# Minibinder Candidates Against the TsaE Protein of Candidatus Jorgensenbacteria

The target is the tRNA threonylcarbamoyladenosine biosynthesis protein TsaE from Candidatus Jorgensenbacteria bacterium.

Target sequence: MKLTTHSEKETRDAAHKLAAVIIQAKPRKHALVFGLTGELGAGKTLFIKALAKSLGVSERVSSPSFLIFRTYKINLPQFQKLHHVDAYRLKDPKDIVSLGFDTMIGDSHSIMVIEWAEKIKTLLTKNTHWIIFHHSDKPTERTIEGLPITL

Starting binder sequence: HLSREELLAELEVAVRALAKEEGYDFSPEKIQEVVEGSASLSDFHGVSLDRLMNDEARLRKYIKFEQKQIA

Modelled complex:
Amino acid sequence: MKLTTHSEKETRDAAHKLAAVIIQAKPRKHALVFGLTGELGAGKTLFIKALAKSLGVSERVSSPSFLIFRTYKINLPQFQKLHHVDAYRLKDPKDIVSLGFDTMIGDSHSIMVIEWAEKIKTLLTKNTHWIIFHHSDKPTERTIEGLPITL
Amino acid sequence: HLSREELLAELEVAVRALAKEEGYDFSPEKIQEVVEGSASLSDFHGVSLDRLMNDEARLRKYIKFEQKQIA
């Protein structure tokens, strides 16, 4: 699905809609993985903060500062953990494996949201849901591609 | 039994000592970031903070990872 947004509120609304789809997701044998791509300032971090809040994360959500991971506890029927990954500063994709990335991506009770996911594309599977953020020619306009309607 | 705050303080001591042994000159702010991130990863892996601060190999791995990103 392709969506055009005209404000920060509309970006947050798109995240709330995805949260509703996630809550009704069918069981799976691996983590539910979203790979976010797009330019700086295209709305990825705002989207993730809104998504985490909609999924019931009670603590303050911020971009990971250390080890490129931040794990949040959530309390959904199928999912108990939300992993926020920001690969922007990652110098060697293989280094993330030493921190347990393969365990995270294999965990059927986890949701993983990866900023700058193209940097670790070689570590991601075909089951990854790619969400692409773009600027538009209009200053407040953004586009979001790849939002799933069902999971 | 130590509180979580006391365990994090002990973890900071361990991280500072291991970083020094590796020859890394981490600022106090960087030490604190390593402590917080290590605790978060330990929580994910189901490893208690008590076990983490005594797992030198795991802590060295985290310290080396961070040094590589800032180098």

Every structure and every binding outcome below is a computed prediction from modeled complexes of target and binder, not a measurement.

## 1. E33Q and L41Q

The first candidate carried two mutations in binder helix 2, E33Q and L41Q, and was predicted to be harmful, so the starting design remained the running best. Neither position was placed reliably against the target before or after, so the contacts do not explain the drop. E33Q removes a negative charge and L41Q swaps a greasy side chain for a polar one; the pair cannot be separated.

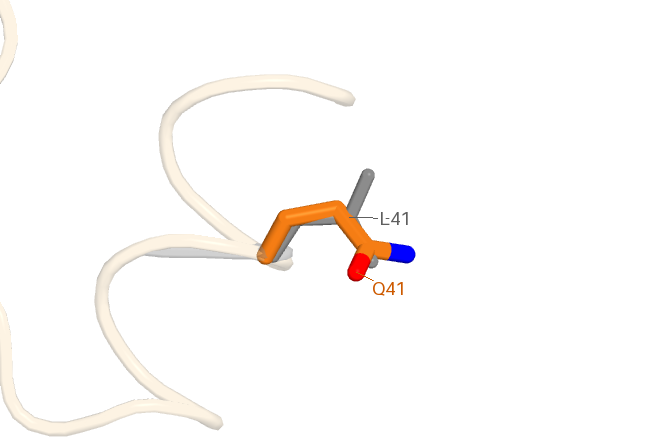
Close-up of L41Q, with the old binder laid onto the new pose, the old side chain in gray and the new one in orange; no target residue, which would be blue, is close enough to be drawn. The close-ups each come from a single predicted structure, whose polar contacts are dashed; a bond that most other predictions lack is treated as absent in the text.

## 2. E36Q

E36Q, also in binder helix 2, was predicted to be harmless: the candidate scored about level with the running best, which was kept. Glutamine is close to glutamate in size but carries no charge, so the charge probably mattered little here. That reading is tentative, because the model did not place this residue dependably in either version.

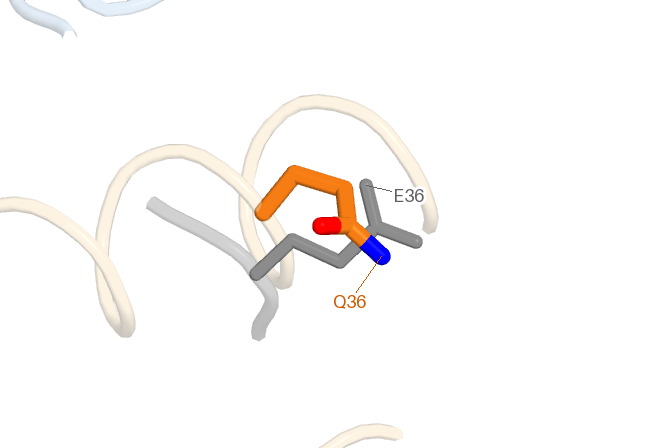
Close-up of E36Q; no target residue is close enough to be drawn.

## 3. G37N

The mutation G37N in binder helix 2 was predicted to be helpful, and the candidate became the running best. Glycine had no dependable placement at the target, whereas N37 rested against target residues L67 and I68. A likely reason is that asparagine supplies a side chain where glycine has none, at least in this version of the binder.

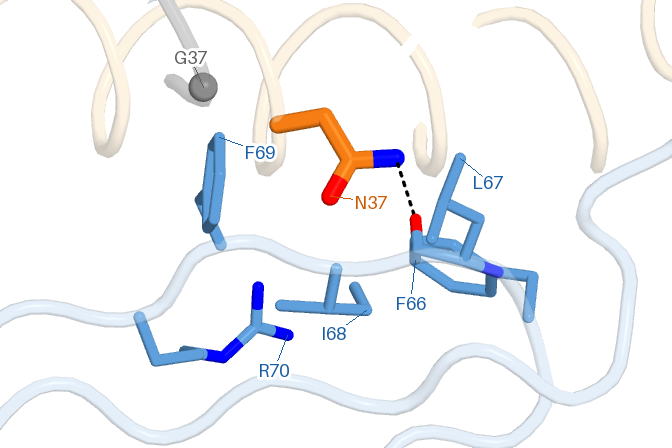
Close-up of G37N, with target residues F66, L67, I68, F69 and R70 drawn.

## 4. S42A and Q67M

This candidate combined S42A in binder helix 2 with Q67M in helix 4. It ranked far higher than its predecessor and became the running best. Neither residue had a steady target contact before or after, so any effect was indirect. Elsewhere, binder F44 gained contact with target F101 and M112 while losing T103, and binder H45 reached M104. Binder K30 no longer sat near the like-charged target R89, though the hydrogen bond from binder Q69 to target D95 was lost. The better-buried F44 may account for part of the large gain, but the credit cannot be divided between the mutations.

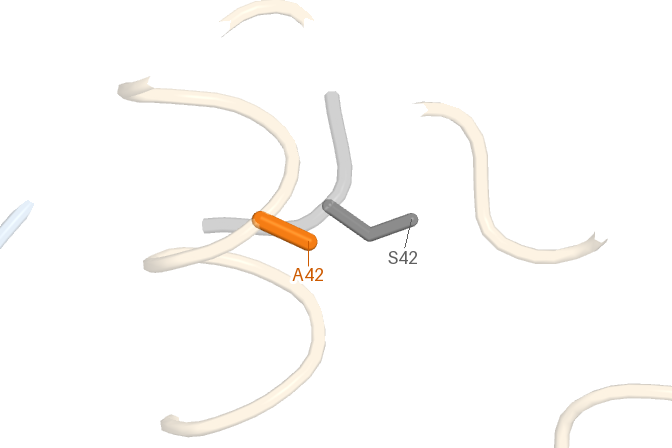
Close-up of S42A; no target residue is close enough to be drawn.

## 5. Q69V

Q69V, in binder helix 4, was predicted to be strongly harmful, and the running best stood. Q69 had lain against target I68 and L90, with its side chain hydrogen-bonded to the backbone of target K91. V69 kept only the I68 contact. The probable reason is that valine's side chain cannot form hydrogen bonds. Other links disappeared too: binder E33's salt bridge with target R89, and side-chain hydrogen bonds from binder N37 and K61 to the backbones of target I68 and S98.

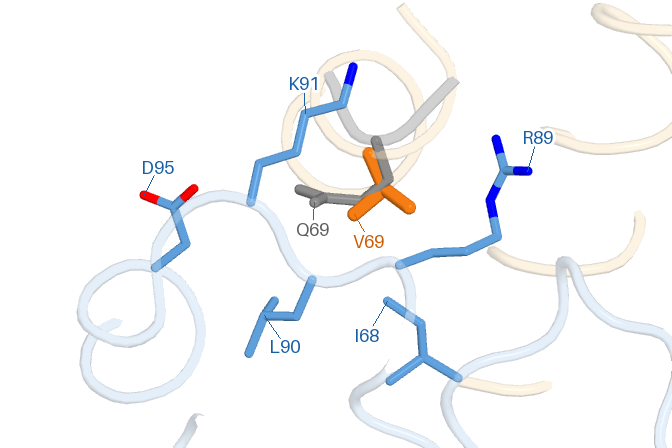
Close-up of Q69V, with target residues I68, R89, L90, K91 and D95 drawn.

## 6. S40Y and Y62I

With S40Y in binder helix 2 and Y62I in helix 4, the candidate scored far below the running best, which was retained. S40 had lightly met target L67 and F69, and Y62 had rested on target L99. Afterwards the model could not place either position with confidence. The first mutation adds bulk and the second removes an aromatic ring; either could plausibly be at fault, and the pairing leaves that open.

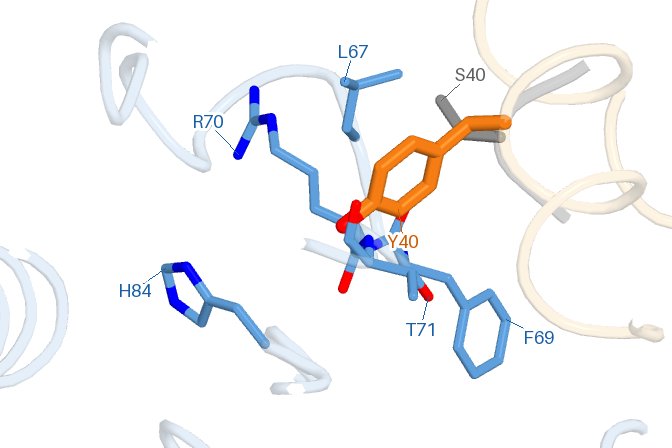
Close-up of S40Y, with the variant laid onto the earlier design's pose and target residues L67, F69, R70, T71 and H84 drawn.

## 7. A17E and H45L

A17E in binder helix 1 and H45L in helix 2 made a candidate that was predicted to be helpful, and it replaced the running best. Position 17 had no steady target contact in either version. H45 had touched target M104, with its side chain hydrogen-bonded to the backbone of L99; L45 instead lay against both L99 and M104. Greasy leucine plausibly suits these two hydrophobic neighbors, though A17E came along with it. The backbone of binder K68 also gained a hydrogen bond to target K91, while N37 lost its bond to the I68 backbone.

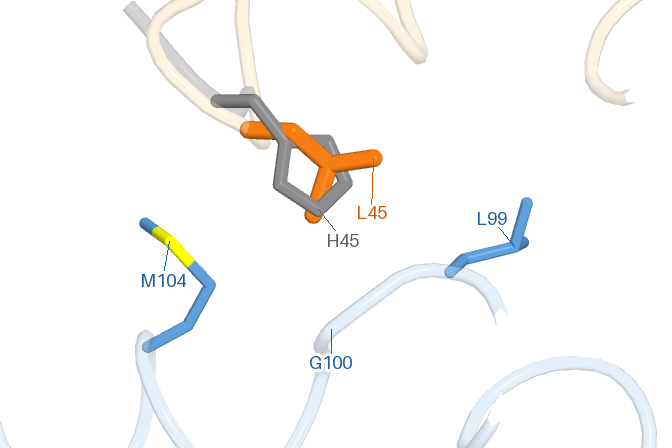
Close-up of H45L, with target residues L99, G100 and M104 drawn.

## 8. D43N and E66R

The mutations D43N, in binder helix 2, and E66R, in helix 4, were together predicted to be strongly harmful, leaving the running best in place. Both original residues sat at the edge of the interface, D43 brushing target T71 and E66 brushing target F69. Neither replacement was reliably placed. Both mutations shift the binder's charge in the positive direction, which may be unwelcome here, but the slight original contacts do not explain so large a fall.

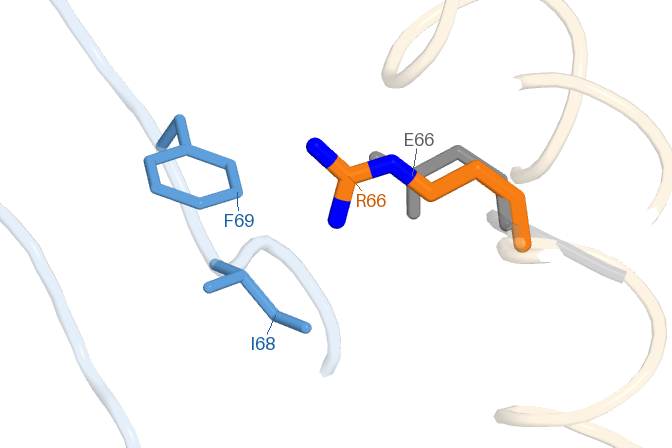
Close-up of E66R, with the variant laid onto the earlier design's pose and target residues I68 and F69 drawn.

## 9. L45I

L45I in binder helix 2 ranked lower than the running best, which was kept. L45 had contacted target L99 and M104, whereas I45 touched only target G100. Since both side chains are hydrophobic and equal in size, the difference probably lies in shape: isoleucine branches closer to the backbone.

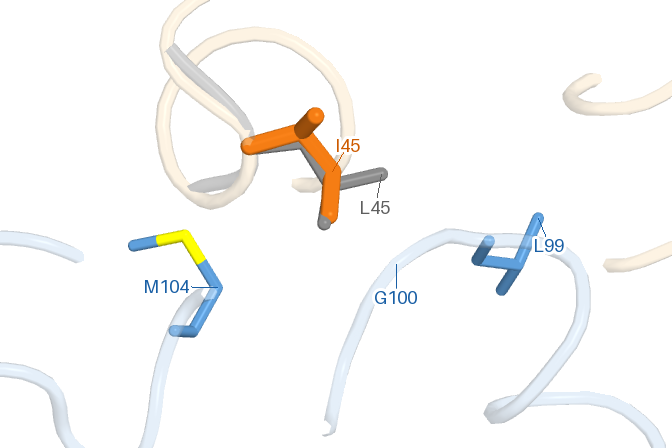
Close-up of L45I, with target residues L99, G100 and M104 drawn.

## 10. E36D and F44W

E36D and F44W, both in binder helix 2, gave a candidate that scored far below the running best, which did not change. E36 had made only a glancing contact with target P64. F44 had been surrounded by target F69, H83, V85, F101, M104 and M112. Neither new residue could be placed with confidence. Tryptophan is larger than phenylalanine and may not have fitted among so many neighbors, though E36D was not tested apart from it.

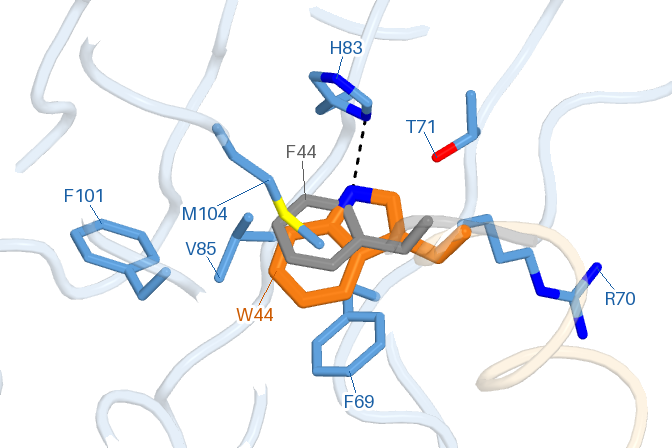
Close-up of F44W, with target residues F69, R70, T71, H83, V85, F101 and M104 drawn.

## 11. L45K

L45K was predicted to be strongly harmful, and the running best stayed put. The leucine's contacts with target L99 and M104 gave way to a lysine with no dependable placement. A plausible reason is that lysine brings a charged end to a spot lined by hydrophobic side chains.

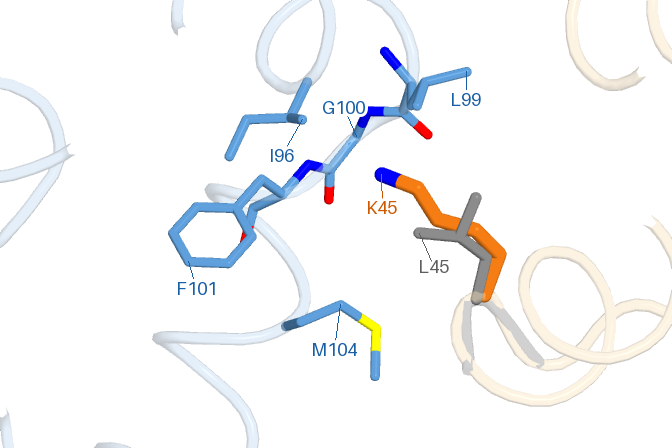
Close-up of L45K, with the variant laid onto the earlier design's pose and target residues I96, L99, G100, F101 and M104 drawn.

## 12. L45Q

L45Q also ranked far lower than the running best, which was retained. Again the contacts with target L99 and M104 were replaced by an uncertain placement. Glutamine is uncharged, so charge cannot be the cause here; its polarity is the likelier problem.

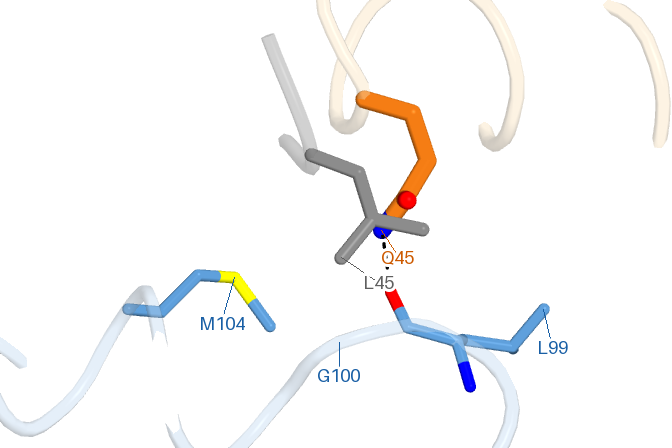
Close-up of L45Q, with target residues L99, G100 and M104 drawn.

## 13. F44Y and Q69W

A candidate with F44Y in binder helix 2 and Q69W in helix 4 was predicted to be strongly harmful, so the running best was unchanged. F44 had its ring of target contacts (F69, H83, V85, F101, M104 and M112), and Q69 touched I68 and L90 while its side chain bonded to the K91 backbone. Neither replacement was confidently placed. Tyrosine adds a polar hydroxyl in greasy surroundings, and tryptophan replaces a hydrogen-bonding amide with a bulky ring system; either change might be responsible.

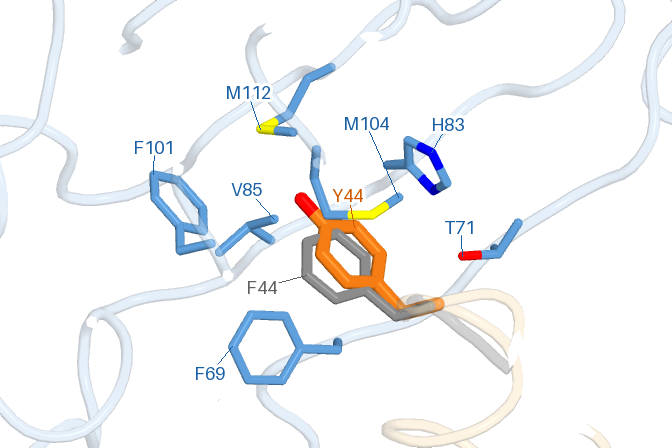
Close-up of F44Y, with the variant laid onto the earlier design's pose and target residues F69, T71, H83, V85, F101, M104 and M112 drawn.

## 14. E33T and K61S

E33T in binder helix 2 and K61S in helix 4 were together predicted to be harmless, and the running best was kept. T33 still met target F66, as E33 had. S61 touched target L99 more lightly than K61 did, as expected of a shorter side chain. New contacts from binder K68 to target K91 and from binder I70 to target F66 may have offset that loss.

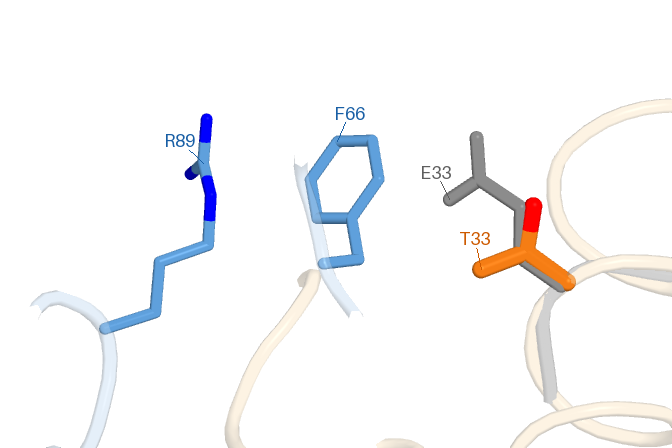
Close-up of E33T, with target residues F66 and R89 drawn.

## 15. N37G

N37G restored the glycine of the starting sequence. The candidate scored above the running best and took its place. N37 had rested on target F66 and L67, while G37 only grazed L67. In exchange, binder E36 met F66 and binder K61 met target S98. Perhaps the smaller residue gave its neighbors room. Because the opposite change helped earlier, the preference at this position seems to depend on the rest of the binder.

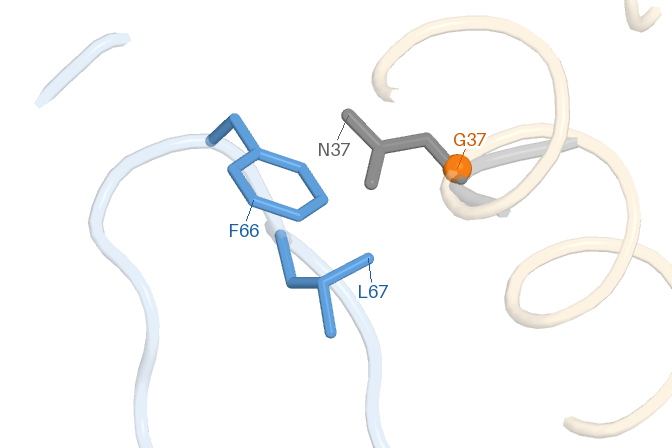
Close-up of N37G, with target residues F66 and L67 drawn.

## 16. D43K and F65Y

D43K in binder helix 2, combined with F65Y in helix 4, scored far below the running best, which stood. D43 had only skimmed target T71, but F65 had sat among target I68, F69, L90, D95, I96 and L99. Neither new residue was reliably placed. Tyrosine's added hydroxyl may be poorly suited to that mostly greasy site, but the charge reversal at position 43 could also have contributed.

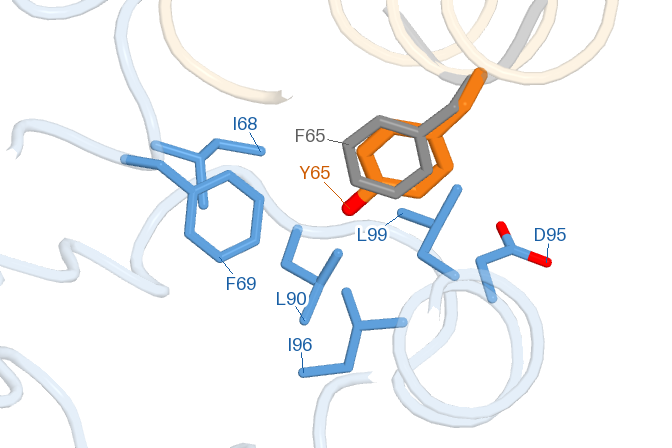
Close-up of F65Y, with the variant laid onto the earlier design's pose and target residues I68, F69, L90, D95, I96 and L99 drawn.

## 17. L45R

L45R was predicted to be harmless, and the running best was retained. R45 kept the contact with target M104, and its side chain formed a hydrogen bond to the backbone of target L99. That bond may compensate for the lost leucine contact with L99. Binder K61 no longer touched target S98. Lysine carries the same charge but had no such dependable contact, so charge alone does not decide the outcome here.

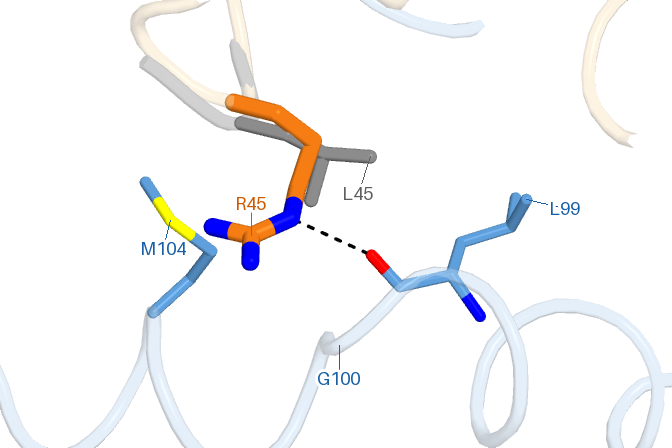
Close-up of L45R, with target residues L99, G100 and M104 drawn.

## 18. K68D and Q69Y

K68D and Q69Y, neighbors in binder helix 4, gave a candidate that ranked lower than the running best, which was kept. D68 retained the backbone hydrogen bond to target K91 but lost K68's salt bridge with target D95. Y69 gained contacts, touching I68, R89, L90 and K91 and hydrogen bonding to D95, yet these did not rescue the candidate. Placing a negative charge near negative D95 is a likely cost, though the pair was not separated. The backbone bond from binder A71 to K91 was also lost.

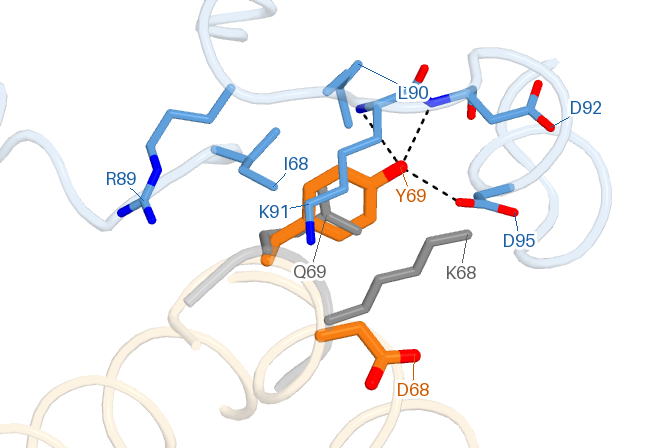
Close-up of Q69Y and K68D, with target residues I68, R89, L90, K91, D92 and D95 drawn.

## 19. S40D

S40D in binder helix 2 was predicted to be harmful, and the running best was unchanged. S40 had lightly touched target L67, F69 and R70; D40 rested on L67 alone. A charged side chain beside hydrophobic L67 and F69 is a plausible disadvantage, and no salt bridge with R70 appeared to repay it.

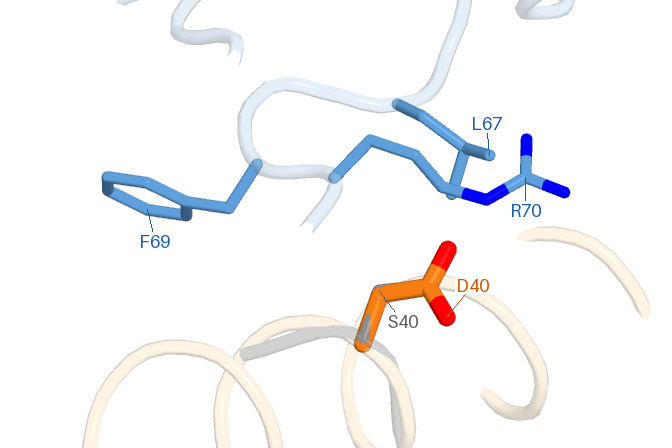
Close-up of S40D, with target residues L67, F69 and R70 drawn.

## The best candidate

The best design overall was the candidate that carried N37G. It differs from the starting binder by A17E, S42A, H45L and Q67M, and it is predicted to rank far above it.

Final binder sequence: HLSREELLAELEVAVRELAKEEGYDFSPEKIQEVVEGSASLADFLGVSLDRLMNDEARLRKYIKFEMKQIA

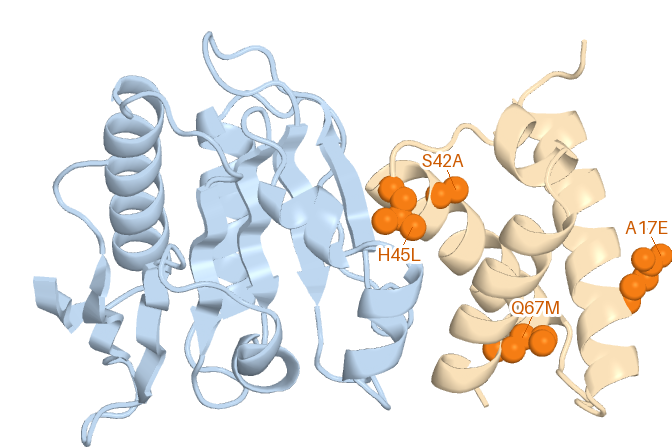
The whole final complex, with the target in pale blue, the binder in pale orange and the side chains that differ from the start shown as orange spheres.

## What this target wants from a binder

The predictions favor two binder helices that present greasy side chains to the target, with a few polar links at the edge. In helix 2, F44 fills the site formed by target F69, H83, V85, F101, M104 and M112. Both other aromatics failed there, though each was tested alongside a second mutation. Position 45 favors leucine against L99 and M104. Arginine was tolerated, isoleucine was worse, and lysine and glutamine were much worse. L41 rests on F69 and L99; its only replacement, glutamine, was harmful in a pair.

In helix 4, F65 and Y62 supply aromatic contacts around L99, and changes to either failed only in combination. Position 69 favors glutamine, which touches I68 and L90 and bonds to the K91 backbone; valine alone was strongly harmful. K68 pairs with D95, so a positive charge looks sensible there, although its reversal was tested only together with Q69Y.

Other positions call for restraint. Position 40 favors small, uncharged serine over aspartate. Position 37 accepted glycine or asparagine depending on context. Positions 33 and 61 tolerated a joint change, so their exact side chains may matter less. Changes at position 43 appeared only in failed pairs, which is a reason for caution rather than a verdict. The helpful pairs S42A with Q67M and A17E with H45L also show that residues with no steady target contact can accompany a gain, even when the contacts do not reveal their share.